Engineer: The surface our nanobody covers is mostly beta strand, on small ribosomal subunit protein bS6 from Bacillota.

The target sequence is MKKYEVLYILANNLDEAAKEAQIAKYEAIVTNAGGEVTTTKWGVKKLAYPINFKSEGYYVLTEFTANADLPLEIERQMRIAKDEVLRFMIVAKD

The starting binder is QVQLVESGGGLVQPGRSLRLSCAASGYTLGGEVVAWYRQAPGKQRELVASILSSGITLYADSVKGRFTISRDNGKNTVYLQMNSLKPEDTAVYYCNVRFYGYWGQGTQVTVSS

Folding the sequences together gives this model.
Amino acid sequence: MKKYEVLYILANNLDEAAKEAQIAKYEAIVTNAGGEVTTTKWGVKKLAYPINFKSEGYYVLTEFTANADLPLEIERQMRIAKDEVLRFMIVAKD
Amino acid sequence: QVQLVESGGGLVQPGRSLRLSCAASGYTLGGEVVAWYRQAPGKQRELVASILSSGITLYADSVKGRFTISRDNGKNTVYLQMNSLKPEDTAVYYCNVRFYGYWGQGTQVTVSS
């Protein structure tokens, strides 16, 4: 397994339960595939550019281990969740 | 054996600057998410700044604009430049590789007139 990080931005108008549900969803994708995961909630921050007329978003950093196809599945799920996930970036750590 | 060692702390007057260093041995910090945390007496440890594998930097609102995190992979070291220090910045500062749970021993920063 290789090491990855994803920095993603949740819409700040989501309530706390909805933010936690999104985080849990992506962690579960990793753990169900046998990877390790660590999440850091940075909280509300200004966006570098407005996204969907928003100037703030809820920043989440998730570090994980996975086989090479799993990051593609996480990207796909985040693209589907476009009302919840404003932006994301996955980077391999090696 | 992995070891993280913080240095550069001290006693300074408000408005002055300090630069903290986090040097690693037995582990390569390049390509890792490295964070600085701080803990004041009687308070919970709080996240101050992080530098991501991508080079993105993130800061707590209380320090944004005053503190700068950076990395020198040639020296296997991460820095925290702390400008315009305030009494509220008084704490023990720790560096951390969060994914593996590696912590340094901490360095004391005291801002007092």
């Amino acid at each position: 397994m290789k090491k990855y990080e994803v920095l993603y931005i949740l819409a700040n108008n989501l309530d706390e339960a909805a933010k936690e549900a999104q985080i849990a969803k992506y962690e579960a994708i990793v753990t169900n595939a046998g990877g390790e995961v660590t999440t850091t909630k940075w909280g509300v921050k200004k966006l570098a550019y407005p996204i969907n007329f928003k100037s703030e978003g809820y920043y989440v950093l998730t570090e994980f281990t996975a086989n090479a196809d799993l990051p593609l599945e996480i990207e796909r799920q985040m693209r589907i969740a476009k009302d919840e996930v404003l932006r994301f970036m996955i980077v391999a750590k090696d | 054996q992995v070891q993280l060692v913080e240095s550069g702390g001290g006693l300074v007057q408000p408005g002055r600057s300090l630069r903290l260093s986090c040097a690693a041995s037995g582990y390569t910090l390049g390509g890792e998410v490295v964070a600085w945390y701080r803990q004041a007496p009687g308070k919970q440890r709080e996240l101050v700044a992080s530098i991501l594998s991508s080079g993105i930097t993130l800061y707590a609102d209380s320090v944004k604009g005053r503190f700068t995190i950076s990395r020198d992979n040639g020296k296997n070291t991460v820095y925290l430049q702390m400008n315009s220090l305030k009494p509220e910045d008084t704490a023990v500062y720790y560096c951390n590789v969060r994914f593996y749970g590696y912590w340094g021993q901490g360095t004391q920063v005291t801002v007092s007139s």

What lies on that surface?

Analyst: Numbering each chain sequentially, without an antibody scheme, the target offers hydrophobic L7, W42, L61 and M89 among charged K3, E5, K45 and E63. All structures and outcomes here are model predictions, untested by experiment.

Engineer: The first round makes G31S and V33L in the binder's CDR1. What happens?

Analyst: Predicted binding is sharply reduced. L33 rests against target L61 and E63 as valine did, and S31 grazes D94 instead of K93. Elsewhere, binder I56 loses target L7 while other contacts form, so the bulkier leucine may shift the fit. Neither substitution is kept.

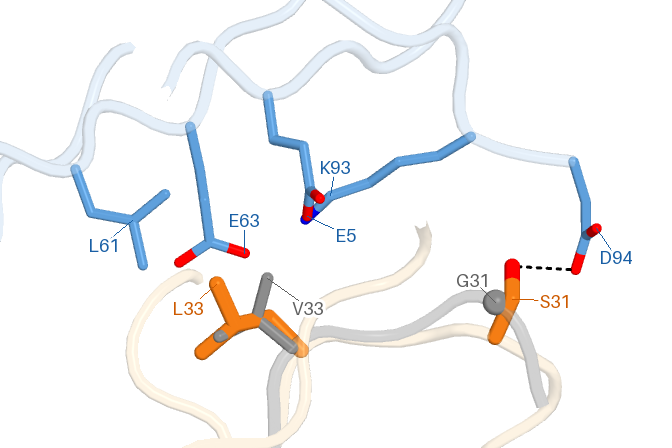
V33L and G31S near target L61, E63, K93 and D94, with old side chains gray, new ones orange and target residues blue. The close-ups each come from a single predicted structure, whose polar contacts are dashed; the text counts only contacts that most of the models share.

Engineer: What about Y59F in CDR2 with R98K in CDR3?

Analyst: The pair outperforms in silico and becomes the baseline. F59 retains the backbone hydrogen bond to target K45. K98 keeps arginine's contacts with target T38 and T40 and adds a hydrogen bond to T39's backbone. That may be the gain, though the substitutions arrive together.

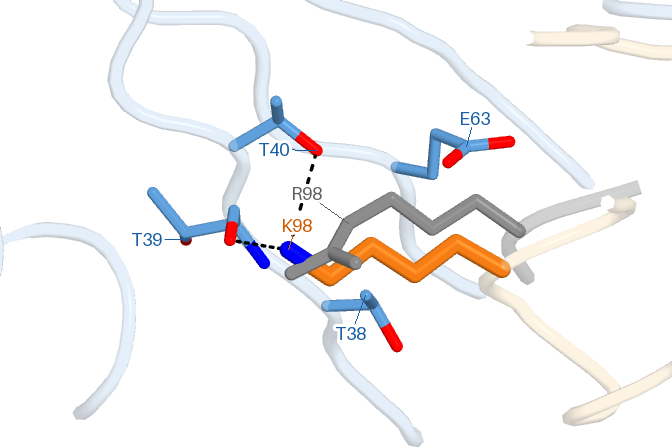
R98K beside target T38, T39 and T40.

Engineer: And S53W in CDR2?

Analyst: It underperforms badly in silico. Serine hydrogen-bonds to target E5 through both backbone and side chain; with tryptophan, the binder has no reliable placement. Losing the hydroxyl and adding bulk could both matter.

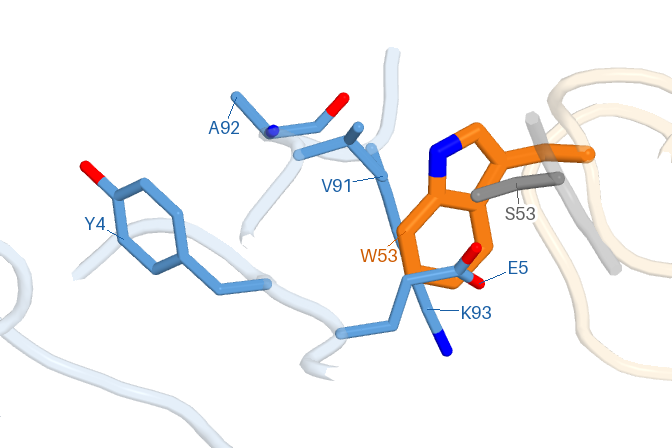
S53W overlaid on the earlier pose, near target E5 and K93.

Engineer: How do G30D and L58I fare?

Analyst: Predicted binding is greatly reduced. Binder G30 has no lasting target contact, whereas L58 lies against target W42. The variant's pose is uncertain, so I cannot separate the added charge from the altered branching.

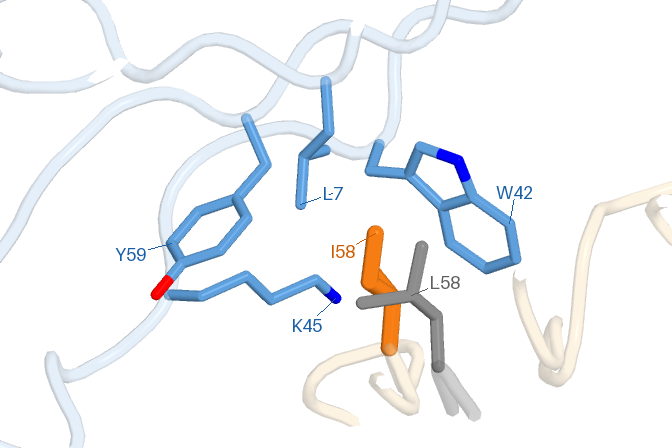
L58I near target W42.

Engineer: Suppose CDR2 takes L52F and S54A.

Analyst: That underperforms heavily in silico, with no dependable pose. L52 normally nestles against target L7 and L61, where a ring may not fit, while S54's backbone bonds to E5. Either substitution could be responsible.

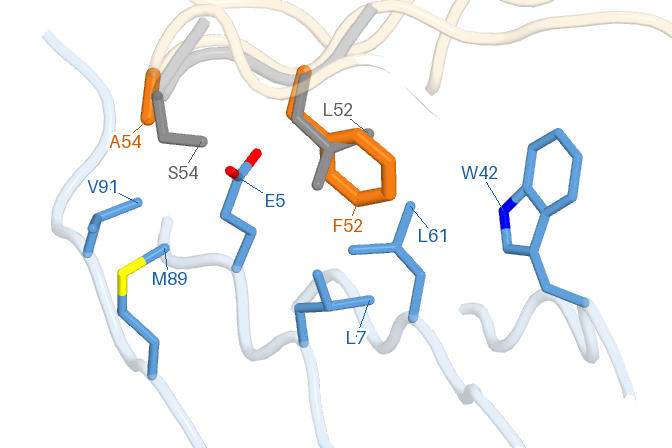
L52F and S54A overlaid on the earlier pose, near target E5, L7 and L61.

Engineer: What do Y27E and G31E do in CDR1?

Analyst: They reduce predicted binding. Position 27 loses its faint touch on target K3, and E31 brushes K93 and D94. Repulsion from D94 is plausible, but such light contacts settle little.

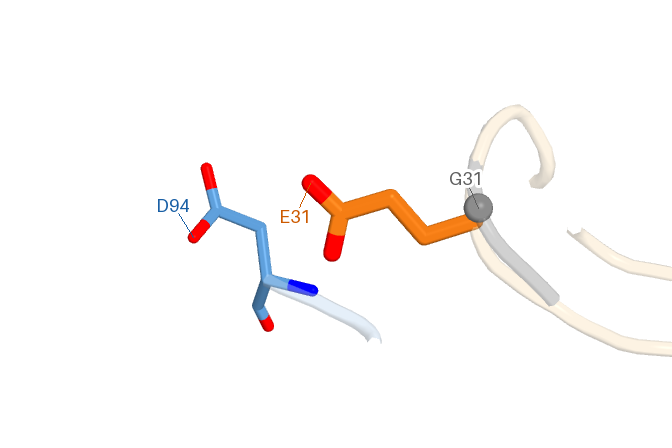
G31E near target D94.

Engineer: Take L52A with F99M.

Analyst: Predicted binding is much reduced, and the binder's position becomes unclear. Alanine shortens the side chain that meets target L7 and L61. Methionine replaces the CDR3 ring lying across target E36, E63, F64 and T65. Both plausibly weaken packing.

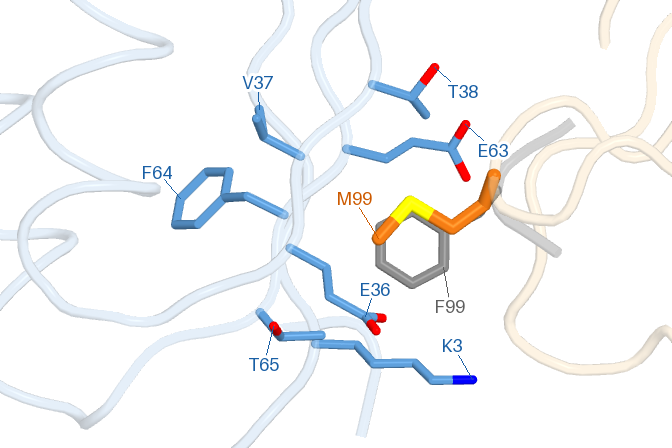
F99M near target E36, E63, F64 and T65.

Engineer: What if V33T accompanies the reversion F59Y?

Analyst: Predicted binding is essentially unchanged, so the baseline stays. Threonine, shaped like valine, keeps target E63 and trades L61 contact for a hydrogen bond to E5. Y59 makes the same backbone bond as F59, hinting that K98 drove the earlier gain.

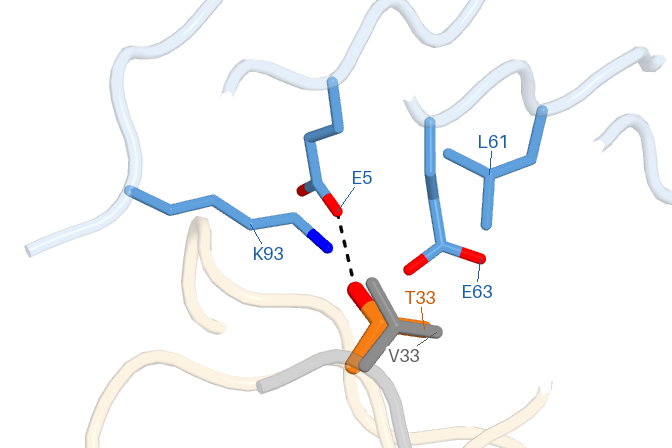
V33T among target E5, L61 and E63.

Engineer: And L52N alone?

Analyst: In silico it underperforms by a wide margin, leaving no trustworthy pose. Asparagine is near leucine's size but polar, which suggests that target L7 and L61 need a hydrophobic partner.

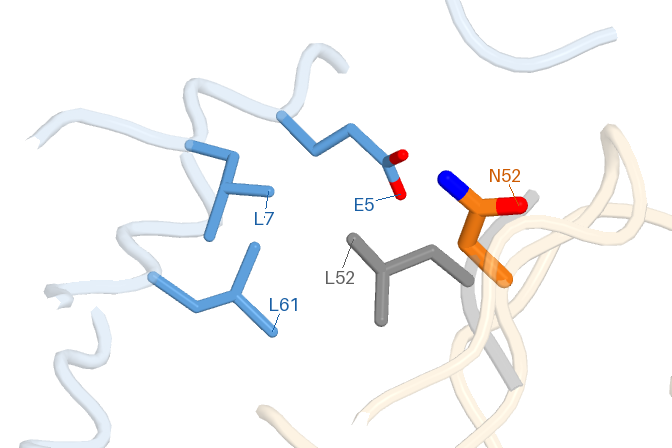
L52N overlaid on the earlier pose, near target L7 and L61.

Engineer: How about L58F with F99S?

Analyst: Predicted binding is steeply reduced, and the docking is unresolved. Serine can hardly cover the ring's patch around target F64, and phenylalanine may crowd target W42. Their shares are unknown.

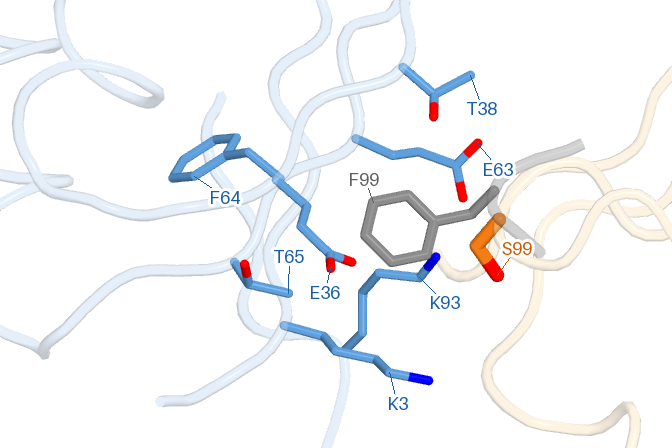
F99S near target E36, E63, F64 and T65.

Engineer: What comes of V33S and S53F?

Analyst: They underperform severely in silico. S33 hydrogen-bonds to target E5 but gives up L61 and E63. F53 reaches target V91, A92 and K93, yet holds E5 only by its backbone. Binder D61 also loses its salt bridge to K45, and Y100 its hydrogen bond to K3. The new contacts apparently cannot compensate.

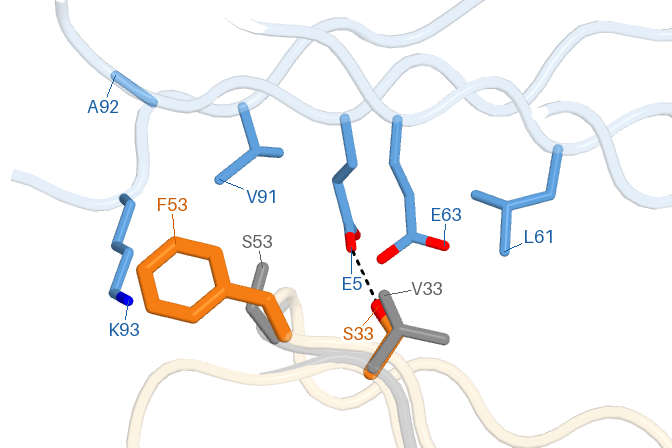
V33S and S53F near target E5, L61, V91 and K93.

Engineer: Now F99L by itself?

Analyst: Predicted binding is reduced. Leucine keeps target E36, E63 and F64, adds V37 and T38, and drops T65. Hydrogen bonds from binder S54 to E5 and Y100 to K3 disappear, so the flat ring may help seat the wider interface.

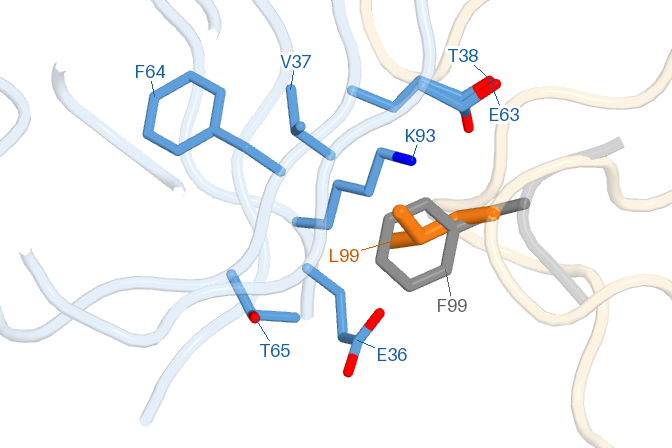
F99L among target E36, V37, T38 and T65.

Engineer: What about S50F and L58F in CDR2?

Analyst: The pair underperforms drastically in silico, without a settled pose. Both original residues touch target W42, and the added rings may overfill the space around it.

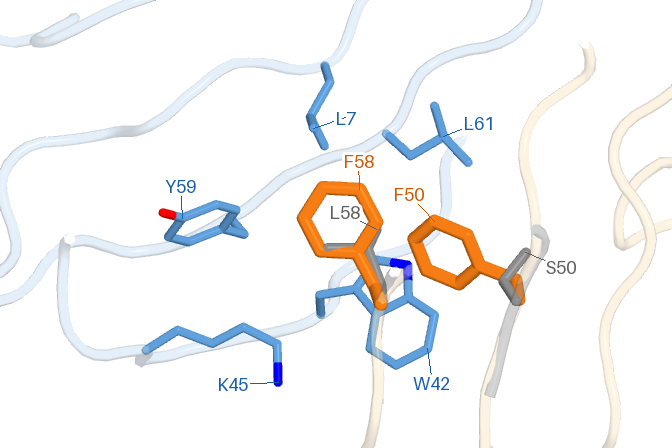
S50F and L58F overlaid on the earlier pose, around target W42.

Engineer: And G31R in CDR1?

Analyst: Predicted binding is improved, and R31 joins the baseline. Glycine only skims target K93, whereas arginine hydrogen-bonds to the backbone of A92. Its long, positive side chain seems suited to this edge near acidic D94.

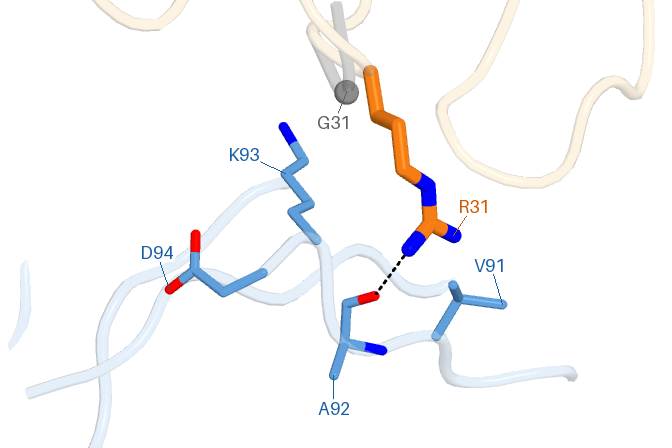
G31R beside target A92, K93 and D94.

Engineer: How does F99Y do?

Analyst: It underperforms markedly in silico. Tyrosine retains target E36 and E63 but loses the K3, F64 and T65 contacts that phenylalanine makes in this baseline. The hydroxyl probably cannot be accommodated without displacing the ring.

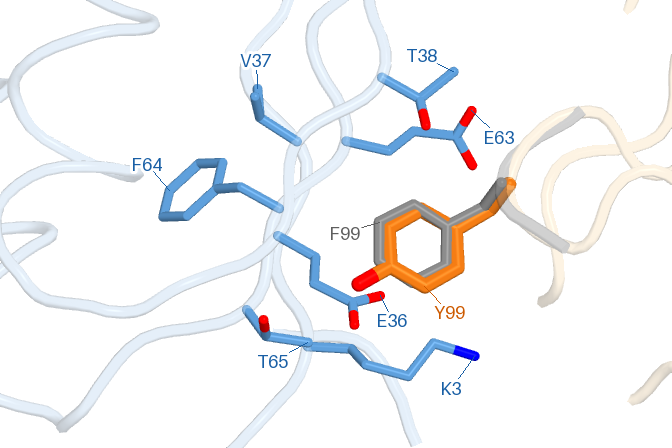
F99Y near target K3, E36, E63, F64 and T65.

Engineer: Suppose V33L is combined with F99L.

Analyst: Predicted binding is strongly reduced, and no clear pose emerges. Both original residues meet target E63, so changing them together may unsettle that region. F99L already costs something alone, leaving the share of V33L uncertain.

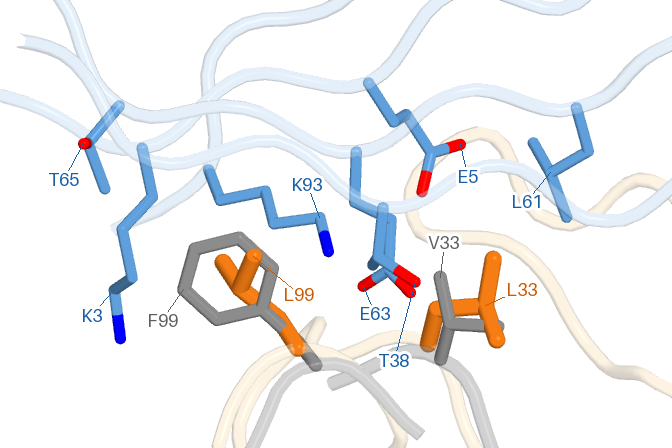
V33L and F99L near target L61, E63 and T65.

Engineer: What does R31K do?

Analyst: It leaves predicted binding about level. Lysine exchanges the bond to target A92's backbone for a salt bridge with D94. Either long, positive residue appears to serve, and R31 stays.

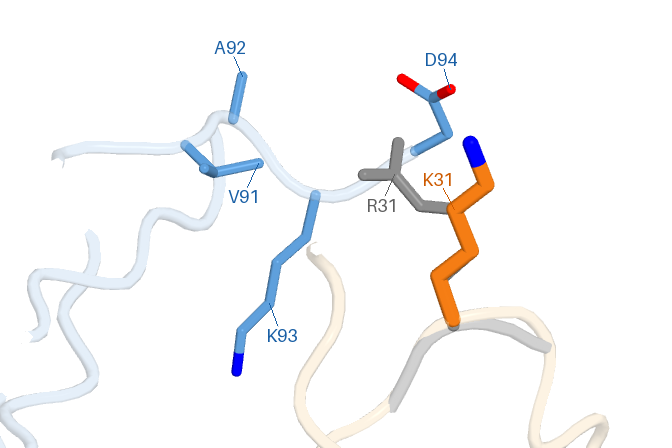
R31K near target A92 and D94.

Engineer: And Y27W with L58Y?

Analyst: Together they greatly underperform in silico, with the binder's placement in doubt. Y27 only grazes target K3, while L58 sits against W42. Crowding at W42 is a reasonable guess, but tryptophan could also disturb CDR1.

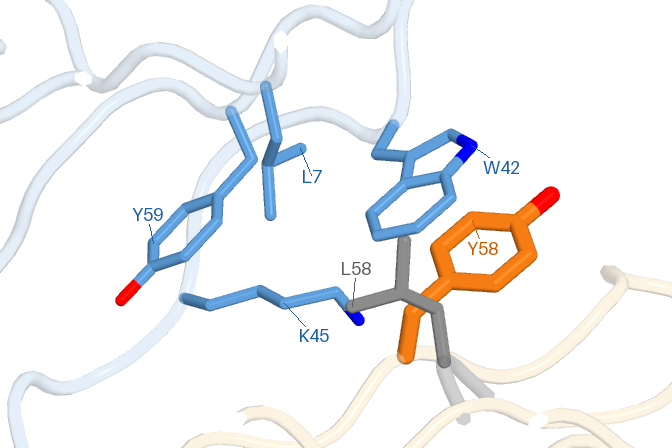
L58Y near target W42.

Engineer: What about S54N with L58P?

Analyst: Predicted binding is again heavily reduced, with no credible pose. Asparagine enlarges the residue whose backbone bonds to target E5. Proline replaces leucine at target W42 and could distort the binder's strand. Either might explain it.

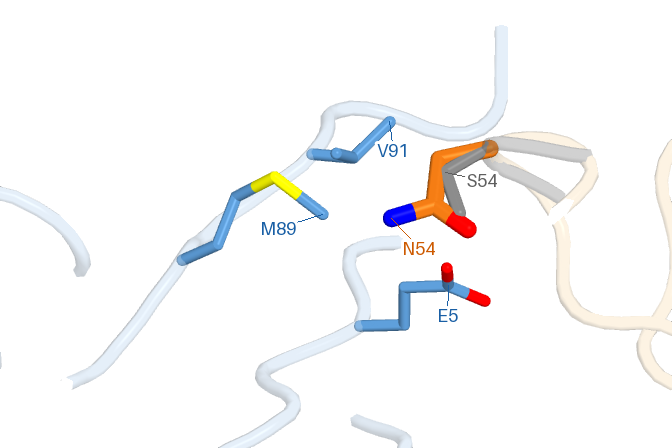
S54N overlaid on the earlier pose, near target E5, M89 and V91.

Engineer: Which design comes out best?

Analyst: The one carrying G31R, Y59F and R98K. Its predicted binding is greatly improved over the start, and its interface is confidently modelled.

Its sequence is QVQLVESGGGLVQPGRSLRLSCAASGYTLGREVVAWYRQAPGKQRELVASILSSGITLFADSVKGRFTISRDNGKNTVYLQMNSLKPEDTAVYYCNVKFYGYWGQGTQVTVSS

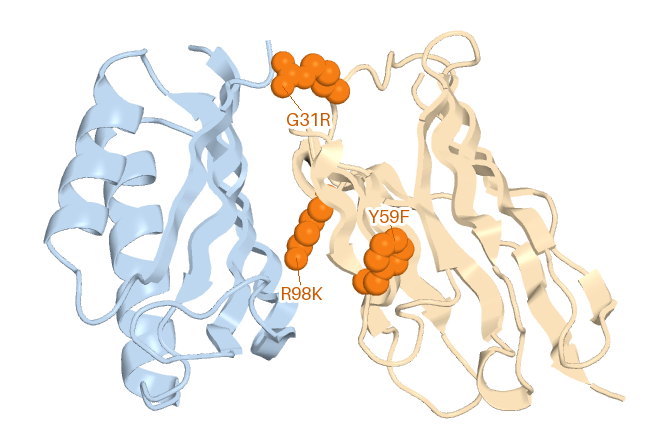
The final complex, with the target pale blue, the binder pale orange and side chains that differ from the start as orange spheres.

Engineer: So what does this target want from a binder?

Analyst: The predictions favor leucine at binder position 52 against target L7 and L61, serine at 53 bonding to E5, and phenylalanine at 99 across E36, E63, F64 and T65. Position 33 seems to suit compact valine or threonine. Binder L47, S50 and L58 cover target W42, though evidence for keeping S50 and L58, like S54, comes only from paired substitutions.

Around that core, they favor arginine or lysine at 31, toward target A92 and D94, and probably lysine at 98, along T38 to T40. Position 59 bonds through its backbone and appears to accept either ring. Binder E32, D61 and Y100 supply polar partners for the target's lysines.

The predictions argue against bulky rings at 53, a polar residue at 52 and replacing F99, even with tyrosine. More tentatively, they disfavor acidic residues at 31 and extra bulk around target W42.